Mutating a minibinder against a pentacotripeptide-repeat region

The target is the pentacotripeptide-repeat region of a PRORP domain-containing protein from Mesangiospermae.

Target sequence: MMNDGCKPNEITFVSVLSACSRSGLLEEGRRVYELMVRVHGLKPSIEHYGCIVDLLGRAGHLKEALKLVQTMPLKEESVGVWESLLSACRSHGDVALAEIIAEKNLKLNPTDSYSYVQLSNIYAAKERWGDVREVRRKMRMQKVSKEPGGSMIEVDGVVHEFLAGDGLHA

Starting binder sequence: GLSPEERAERIDEMAIRFLEEVRDSDVTDPEELTELAAFIIEQLAENGQNPEILRKLIRLFEEFAESQ

Backbone model:
């Protein structure tokens, strides 16, 4: 931990950014974030990204938030930040951006049910039922791919079941 | 113990006094004042009731941090 106490550090900035986020002080939060990165050369932690993404996301500045999150290291602990941004996309109804973010989440964590559920909800809210079906198909395929060693008879059975369900929708 | 309203008043008053002291004196250690400003900002955001005081404190924090 820094014992010099001569310069603001990561903890100092997360305290101020958190205050900005909690209070909805968008422009102040932007300036403080830039000051941390550009003037002090500090690398944002997951906590810093969480604060600024929450602030920007609630304000509807989704593309700006995405641009910031894309500079974040791809780690399992960063999933929460991506989930926060995806939730903001749902709140603002931005399907195209939600698809991009869900793809990122699934790259980080291929079994992430949260991303599939959020996409399904977004598509359902827009009555895009074909896209809802496709999302659910991808979820099923992900689970089936864990047992790829099935016999040819079993594979044929899955195909027949899918076609029968498709005939019900016809 | 203090009520939530009394605590908020105390924190707002502390922040105002800090702003006045910085303005009235020749501040010689902006690094120490940067850390103190951040602490007061955190208390205002959590317990204070006057957003204009919070905005002023954040601006002061930026000025101190920028000068370093």
């Amino acid at each position: 931990m820094m014992n010099d106490g001569c310069k603001p550090n990561e903890i100092t900035f997360v305290s101020v950014l958190s205050a900005c986020s909690r209070s909805g002080l968008l422009e102040e939060g932007r300036r403080v974030y830039e000051l941390m990165v550009r003037v002090h050369g500090l690398k944002p932690s997951i906590e810093h990204y969480g604060c600024i993404v929450d602030l920007l996301g609630r304000a509807g500045h989704l593309k700006e938030a995405l641009k910031l999150v894309q500079t974040m290291p791809l780690k399992e602990e960063s999933v929460g930040v991506w989930e926060s941004l995806l939730s903001a996309c749902r709140s603002h109804g931005d399907v195209a951006l939600a698809e991009i973010i869900a793809e990122k989440n699934l790259k980080l964590n291929p079994t992430d049910s949260y991303s599939y559920v959020q996409l399904s909800n977004i598509y359902a809210a827009k009555e895009r039922w074909g896209d809802v079906r496709e999302v659910r198909r991808k979820m099923r395929m992900q689970k089936v791919s864990k047992e790829p060693g099935g016999s040819m008879i079993e594979v044929d059975g899955v195909v027949h079941e899918f076609l029968a369900g498709d005939g019900l929708h016809a | 113990g203090l009520s939530p309203e009394e605590r908020a008043e105390r924190i707002d008053e502390m922040a105002i006094r800090f702003l006045e002291e910085v303005r009235d004196s020749d501040v010689t250690d902006p690094e120490e004042l940067t850390e103190l400003a951040a602490f007061i900002i955190e208390q205002l955001a959590e317990n204070g009731q006057n957003p204009e005081i919070l905005r002023k404190l954040i601006r002061l924090f930026e000025e101190f941090a920028e000068s370093q």

All structures here are computed, so every effect on binding is a prediction, not a measurement.

With leucine in place of the binder's Pro30 and arginine in place of Glu46, the design is predicted to bind more tightly and becomes the running best. Both positions are in helix 2, and position 30 makes no lasting contact either way. Glu46 only grazes the target's Arg22, whereas arginine packs against it. Perhaps that packing outweighs the like charges, but either mutation could be responsible.

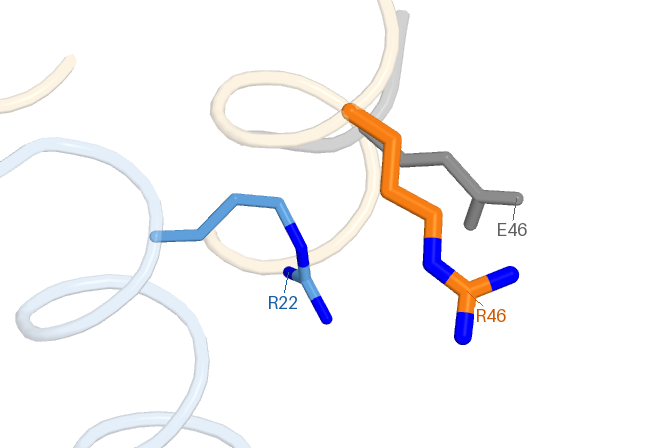
Arginine in place of Glu46 beside Arg22, with the old side chain gray, the new one orange and the target's residues blue. Each close-up shows one of several predicted models, with close polar atoms joined by dashes; the discussion ignores those that don't recur across predictions.

Proline in place of Glu42 and lysine in place of Ala65 give what is expected to be a much weaker binder. Lys65, in helix 3, keeps alanine's contacts with the target's Leu35 and His40 and adds Asn9 and Phe13, while Pro42 rests on the target's Ser15. These gains don't explain the loss, though proline may strain helix 2.

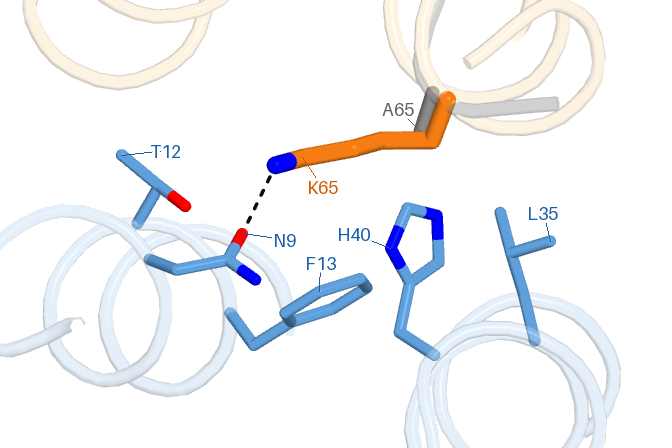
Lysine in place of Ala65, with the target's Asn9, Thr12, Phe13, Leu35 and His40.

Glycine in place of Ser25, leucine in place of Ile53 and alanine in place of Glu66 are predicted to tighten binding, and all are carried forward. Positions 25 and 53 stay off the target. Ala66 hardly reaches the target's Leu35, where glutamate packed, and the binder's Glu62 loses that contact too. The contacts offer no explanation for the gain.

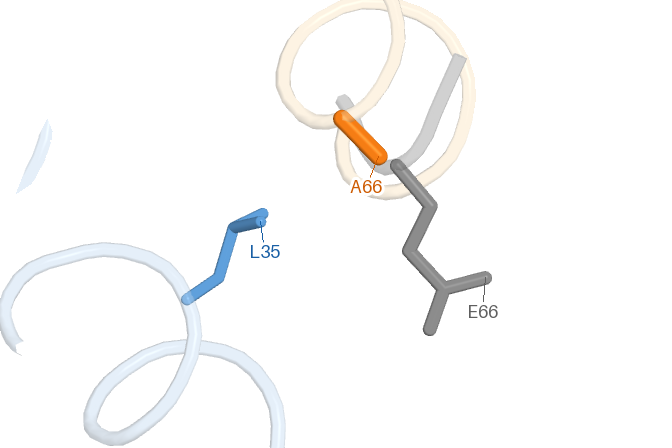
Alanine in place of Glu66, near the target's Leu35.

The design with serine in place of Glu35, aspartate in place of Ala38 and tyrosine in place of Gln68 is predicted to bind more weakly. Ser35 gives up a hydrogen bond to the target's Thr12, although Asp38 makes one to Ser15 and the terminal Tyr68 settles against Lys7, Pro8 and His40. The binder's Arg55 also slips off Leu25. The lost contacts, or partial burial of aspartate's charge, may be the cost.

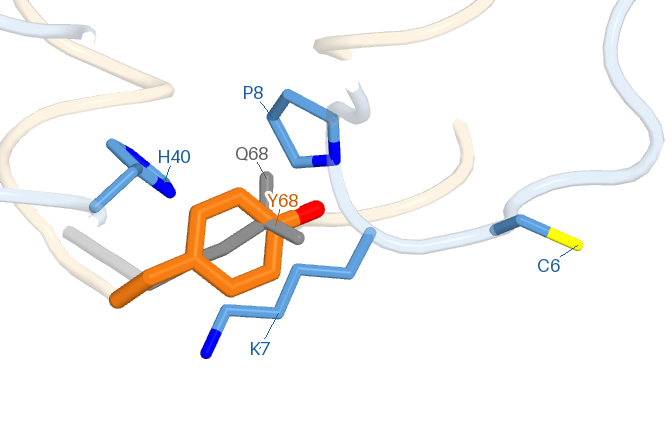
Tyrosine in place of Gln68, with the target's Cys6, Lys7, Pro8 and His40.

Weaker binding is also predicted with lysine in place of Glu31, leucine in place of Phe61 and asparagine in place of Gln68. Phe61, in helix 3, spans the target's Thr12, Phe13 and Val16, but leucine reaches only Val16. Lys31 keeps the contact with the target's Cys6 and Asn68 remains peripheral, so the missing ring is the likeliest cause.

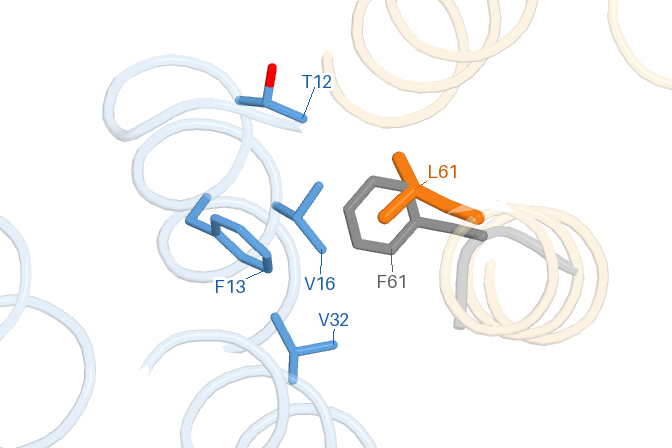
Leucine in place of Phe61, with the target's Thr12, Phe13, Val16 and Val32.

With tyrosine in place of Ile41 and aspartate in place of Gln68, the design is expected to be a far weaker binder. Tyr41 still lies on the target's Val16 and Asp68 only skims the surface, but the whole binder shifts. The ring may be too bulky for this spot on helix 2.

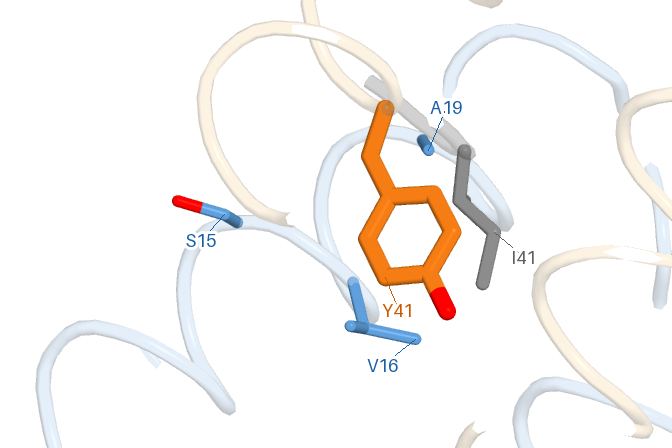
Tyrosine in place of Ile41, with the target's Ser15, Val16 and Ala19.

Leucine in place of Glu42 and lysine in place of Arg59 leave predicted binding essentially unchanged, so the running best stands. Leucine, like glutamate, merely brushes the surface around the target's Ser15. Lys59 removes a close approach of like charges with the target's Arg31, to no evident benefit.

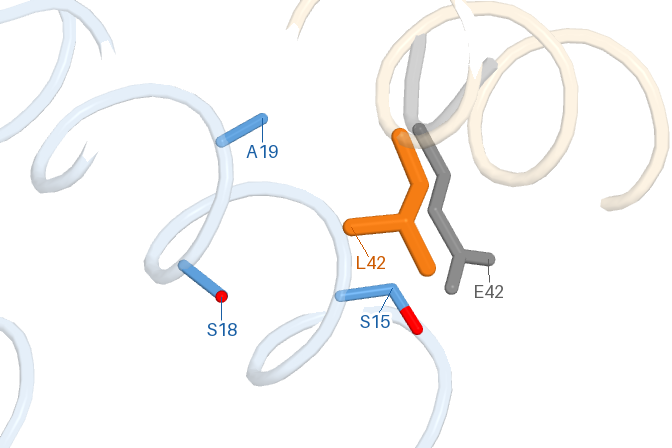
Leucine in place of Glu42, with the target's Ser15, Ser18 and Ala19.

Lysine in place of Leu54 and serine in place of Arg55 are predicted to weaken binding greatly, and the binder can no longer be placed reliably. In the running best, both helix 3 residues pack on the target's Leu25, and Arg55 forms a salt bridge with Glu28. A charged lysine and a short serine are probably poor cover for that hydrophobic side chain.

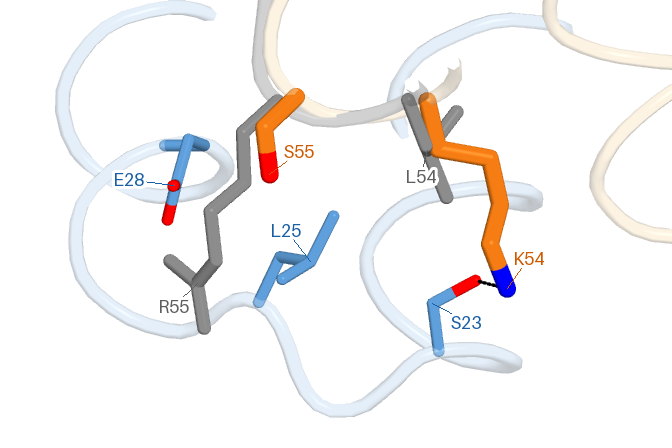
Lysine in place of Leu54 and serine in place of Arg55, with the target's Ser23, Leu25 and Glu28.

Serine in place of Glu31 and tyrosine in place of Glu42 yield what is expected to be a stronger binder, the new running best. Ser31 stays against the target's Cys6 and adds a hydrogen bond to its backbone, which suits a short hydroxyl side chain. Tyr42 lies against Ser15, which glutamate scarcely reached. Either mutation, or both, could account for the gain.

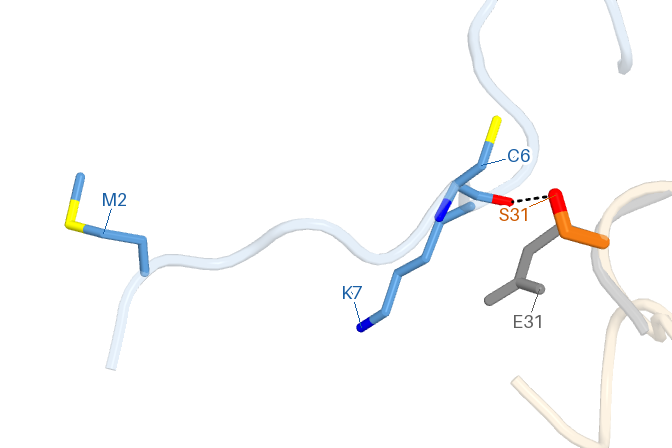
Serine in place of Glu31, with the target's Met2, Cys6 and Lys7.

With lysine in place of Arg55, leucine in place of Phe61 and lysine in place of Glu62, the design is predicted to bind much more weakly, and its position on the target becomes uncertain. The original residues supply the aromatic packing and the salt bridges to the target's Glu28 and Arg31. Putting a positive charge opposite Arg31 plausibly compounds the loss of the ring.

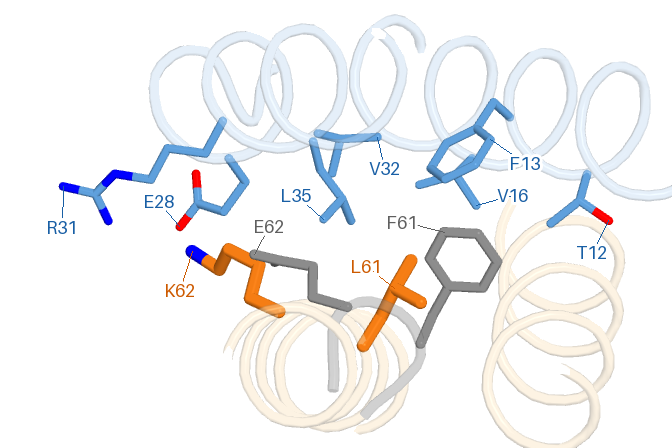
Lysine in place of Glu62 and leucine in place of Phe61, with the target's Thr12, Phe13, Val16, Glu28, Arg31, Val32 and Leu35.

Valine in place of Phe61 and glutamine in place of Ala66 make for a weaker predicted binder. Valine loses the target's Thr12 and Phe13 and only just reaches Val16. Gln66 restores packing on Leu35, apparently too little to make up for the smaller side chain at 61.

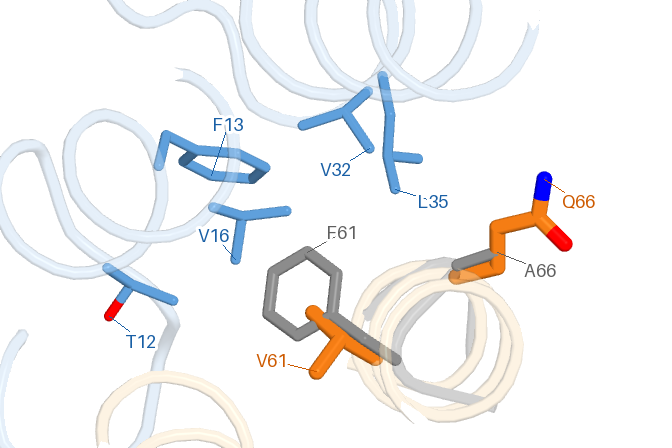
Valine in place of Phe61 and glutamine in place of Ala66, with the target's Thr12, Phe13, Val16, Val32 and Leu35.

Arginine in place of both Glu9 and Glu20, with leucine in place of Ile40, is expected to bind about as well as the running best and is not kept. None of these positions holds a contact with the target, which probably explains why even the charge reversals in helix 1 go unnoticed.

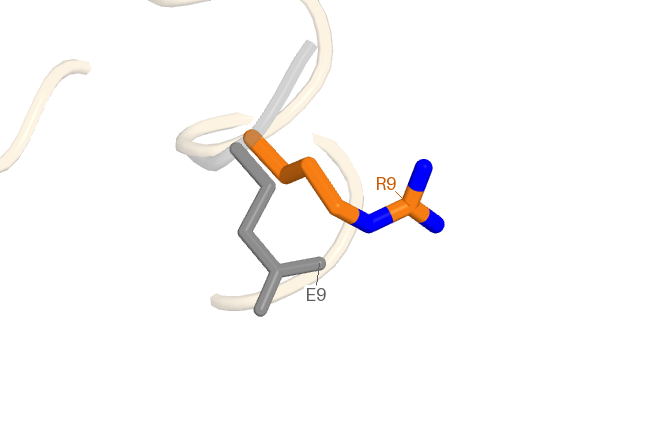
Arginine in place of Glu9, with no target residue near enough to show.

Leucine in place of Pro51 and methionine in place of Glu62 make no appreciable difference to predicted binding. Leu51 reaches the target's Leu25 as the binder's Arg55 leaves it. Met62 forfeits the salt bridge with Arg31 but still packs on Arg31 and Val32, and adds Leu35. Hydrophobic contact may be standing in for the charge pair.

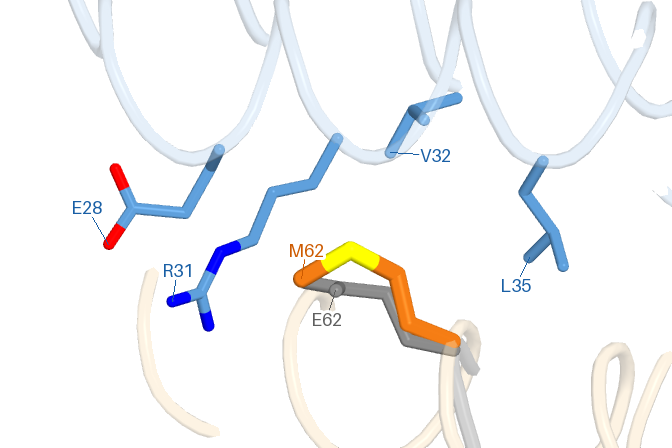
Methionine in place of Glu62, with the target's Glu28, Arg31, Val32 and Leu35.

For alanine in place of Glu21, glutamine in place of Phe39 and leucine in place of Pro51, the prediction is again level with the running best. Positions 21 and 39 lie off the interface, and Leu51 adds its contact with the target's Leu25 without a clear return.

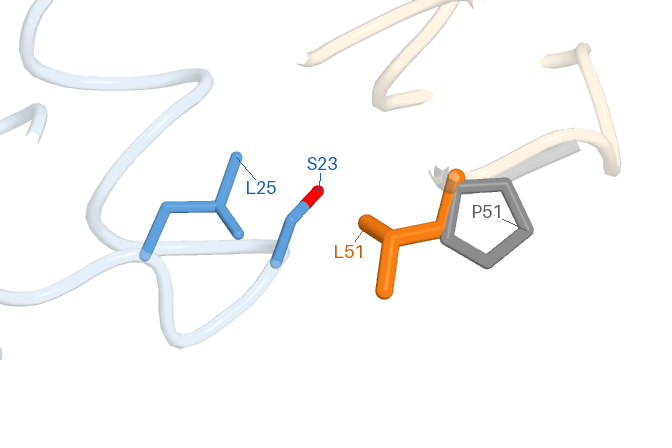
Leucine in place of Pro51, with the target's Ser23 and Leu25.

Alanine in place of Glu21 and leucine in place of Pro51, with Phe39 left intact, are likewise predicted to be neutral. Leu51 again meets the target's Leu25, so the mutation at 39 does not seem to have been masking a gain.

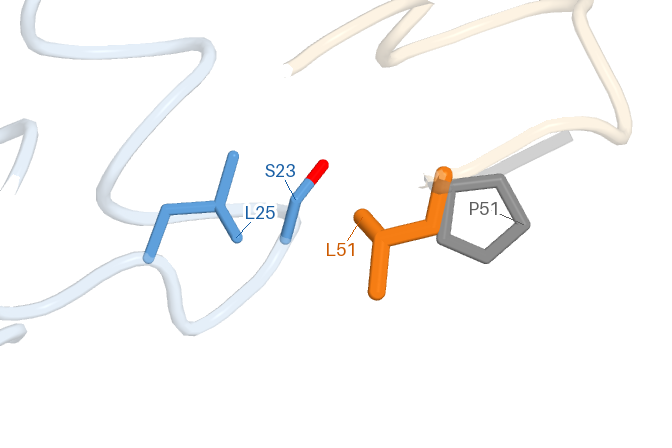
Leucine in place of Pro51, near the target's Ser23 and Leu25.

With methionine in place of Leu33 and serine in place of Ile41, expected binding holds steady and the running best stays. Position 33 is off the interface. Ser41 loses isoleucine's packing on the target's Val16, while the binder's Ala45 picks up Arg22. The Val16 contact from position 41 therefore looks dispensable here.

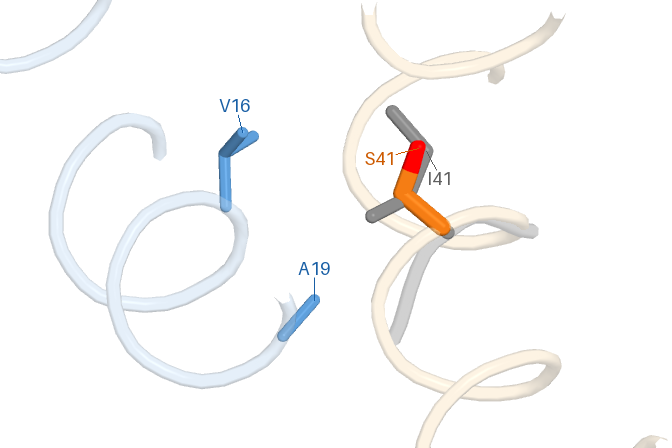
Serine in place of Ile41, with the target's Val16 and Ala19.

Serine in place of Ile41, glycine in place of Ala45 and phenylalanine in place of Leu54 are together predicted to bind far more weakly. Gly45 gives up alanine's packing on the target's Ala19, and the binder's Arg46 comes off Arg22. Phe54 extends beyond Leu25 to Ala19 and Ser23. Since Ser41 was tolerated before, suspicion falls on glycine loosening helix 2 or the ring crowding the site.

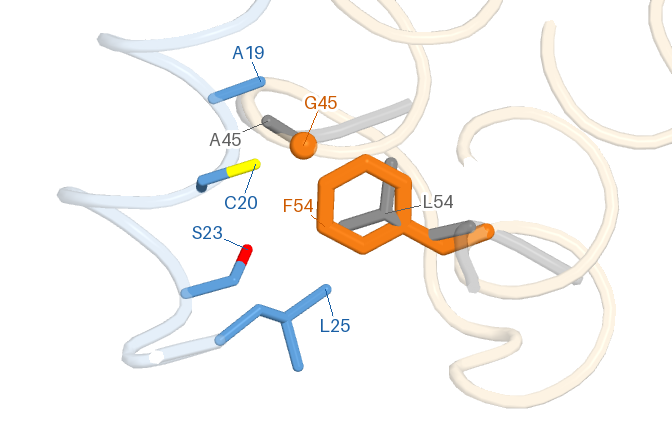
Phenylalanine in place of Leu54 and glycine in place of Ala45, with the target's Ala19, Cys20, Ser23 and Leu25.

Leucine in place of Ile41 and phenylalanine in place of Glu62 produce what is expected to be a much weaker binder. Leu41 keeps the contact with the target's Val16. Phe62 packs on Arg31 and Leu35 but loses Val32 and the salt bridge, and the binder's Ala65 comes off Leu35. Methionine also lacked the bridge and was tolerated, so the rigid ring may be the problem, though Leu41 could contribute.

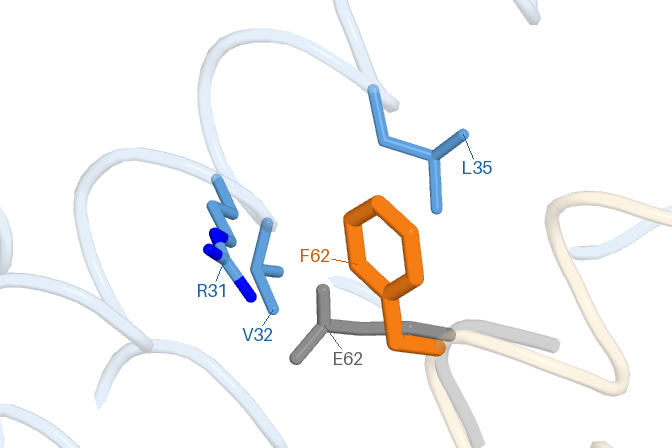
Phenylalanine in place of Glu62, with the target's Arg31, Val32 and Leu35.

The best design overall carries Gly25, Leu30, Ser31, Tyr42, Arg46, Leu53 and Ala66. It is predicted to bind much more tightly than the starting binder, with a confidently modeled interface.

Final binder sequence: GLSPEERAERIDEMAIRFLEEVRDGDVTDLSELTELAAFIIYQLARNGQNPELLRKLIRLFEEFAASQ

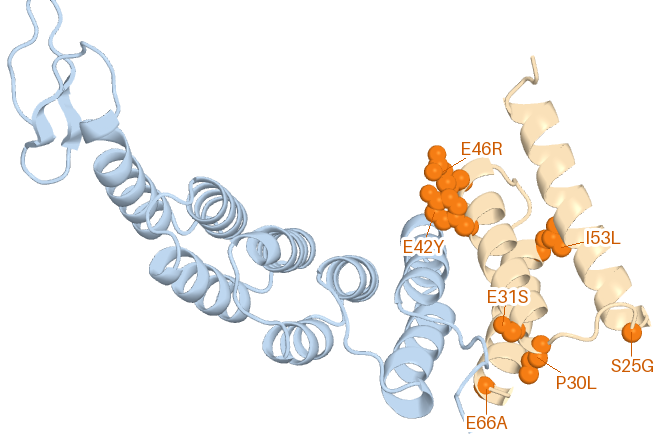
The final complex, with the target pale blue, the binder pale orange and side chains that differ from the start as orange spheres.

The predictions favor a binder that meets this target with helices 2 and 3. On helix 3, they favor phenylalanine at 61 over the target's Thr12, Phe13 and Val16, leucine at 54 on Leu25, and arginine at 55 paired with Glu28. Position 62 suits glutamate, bridging to the target's Arg31, or flexible methionine. The binder's Ile58 rests on Glu28, and its Ala65 sits against Leu35 with a backbone hydrogen bond to His40.

On helix 2, the favored set is serine at 31 for the target's Cys6 backbone, threonine at 34 on Pro8, glutamate at 35 for Thr12, tyrosine at 42 on Ser15, alanine at 45 on Ala19 and arginine at 46 against Arg22. Position 41 accepts isoleucine or serine.

The predictions argue against smaller side chains at 61, lysine or phenylalanine at 54 or 62, tyrosine at 41, proline at 42 and glycine at 45, though each was tested only alongside other mutations. Added contacts alone are no guarantee of tighter predicted binding.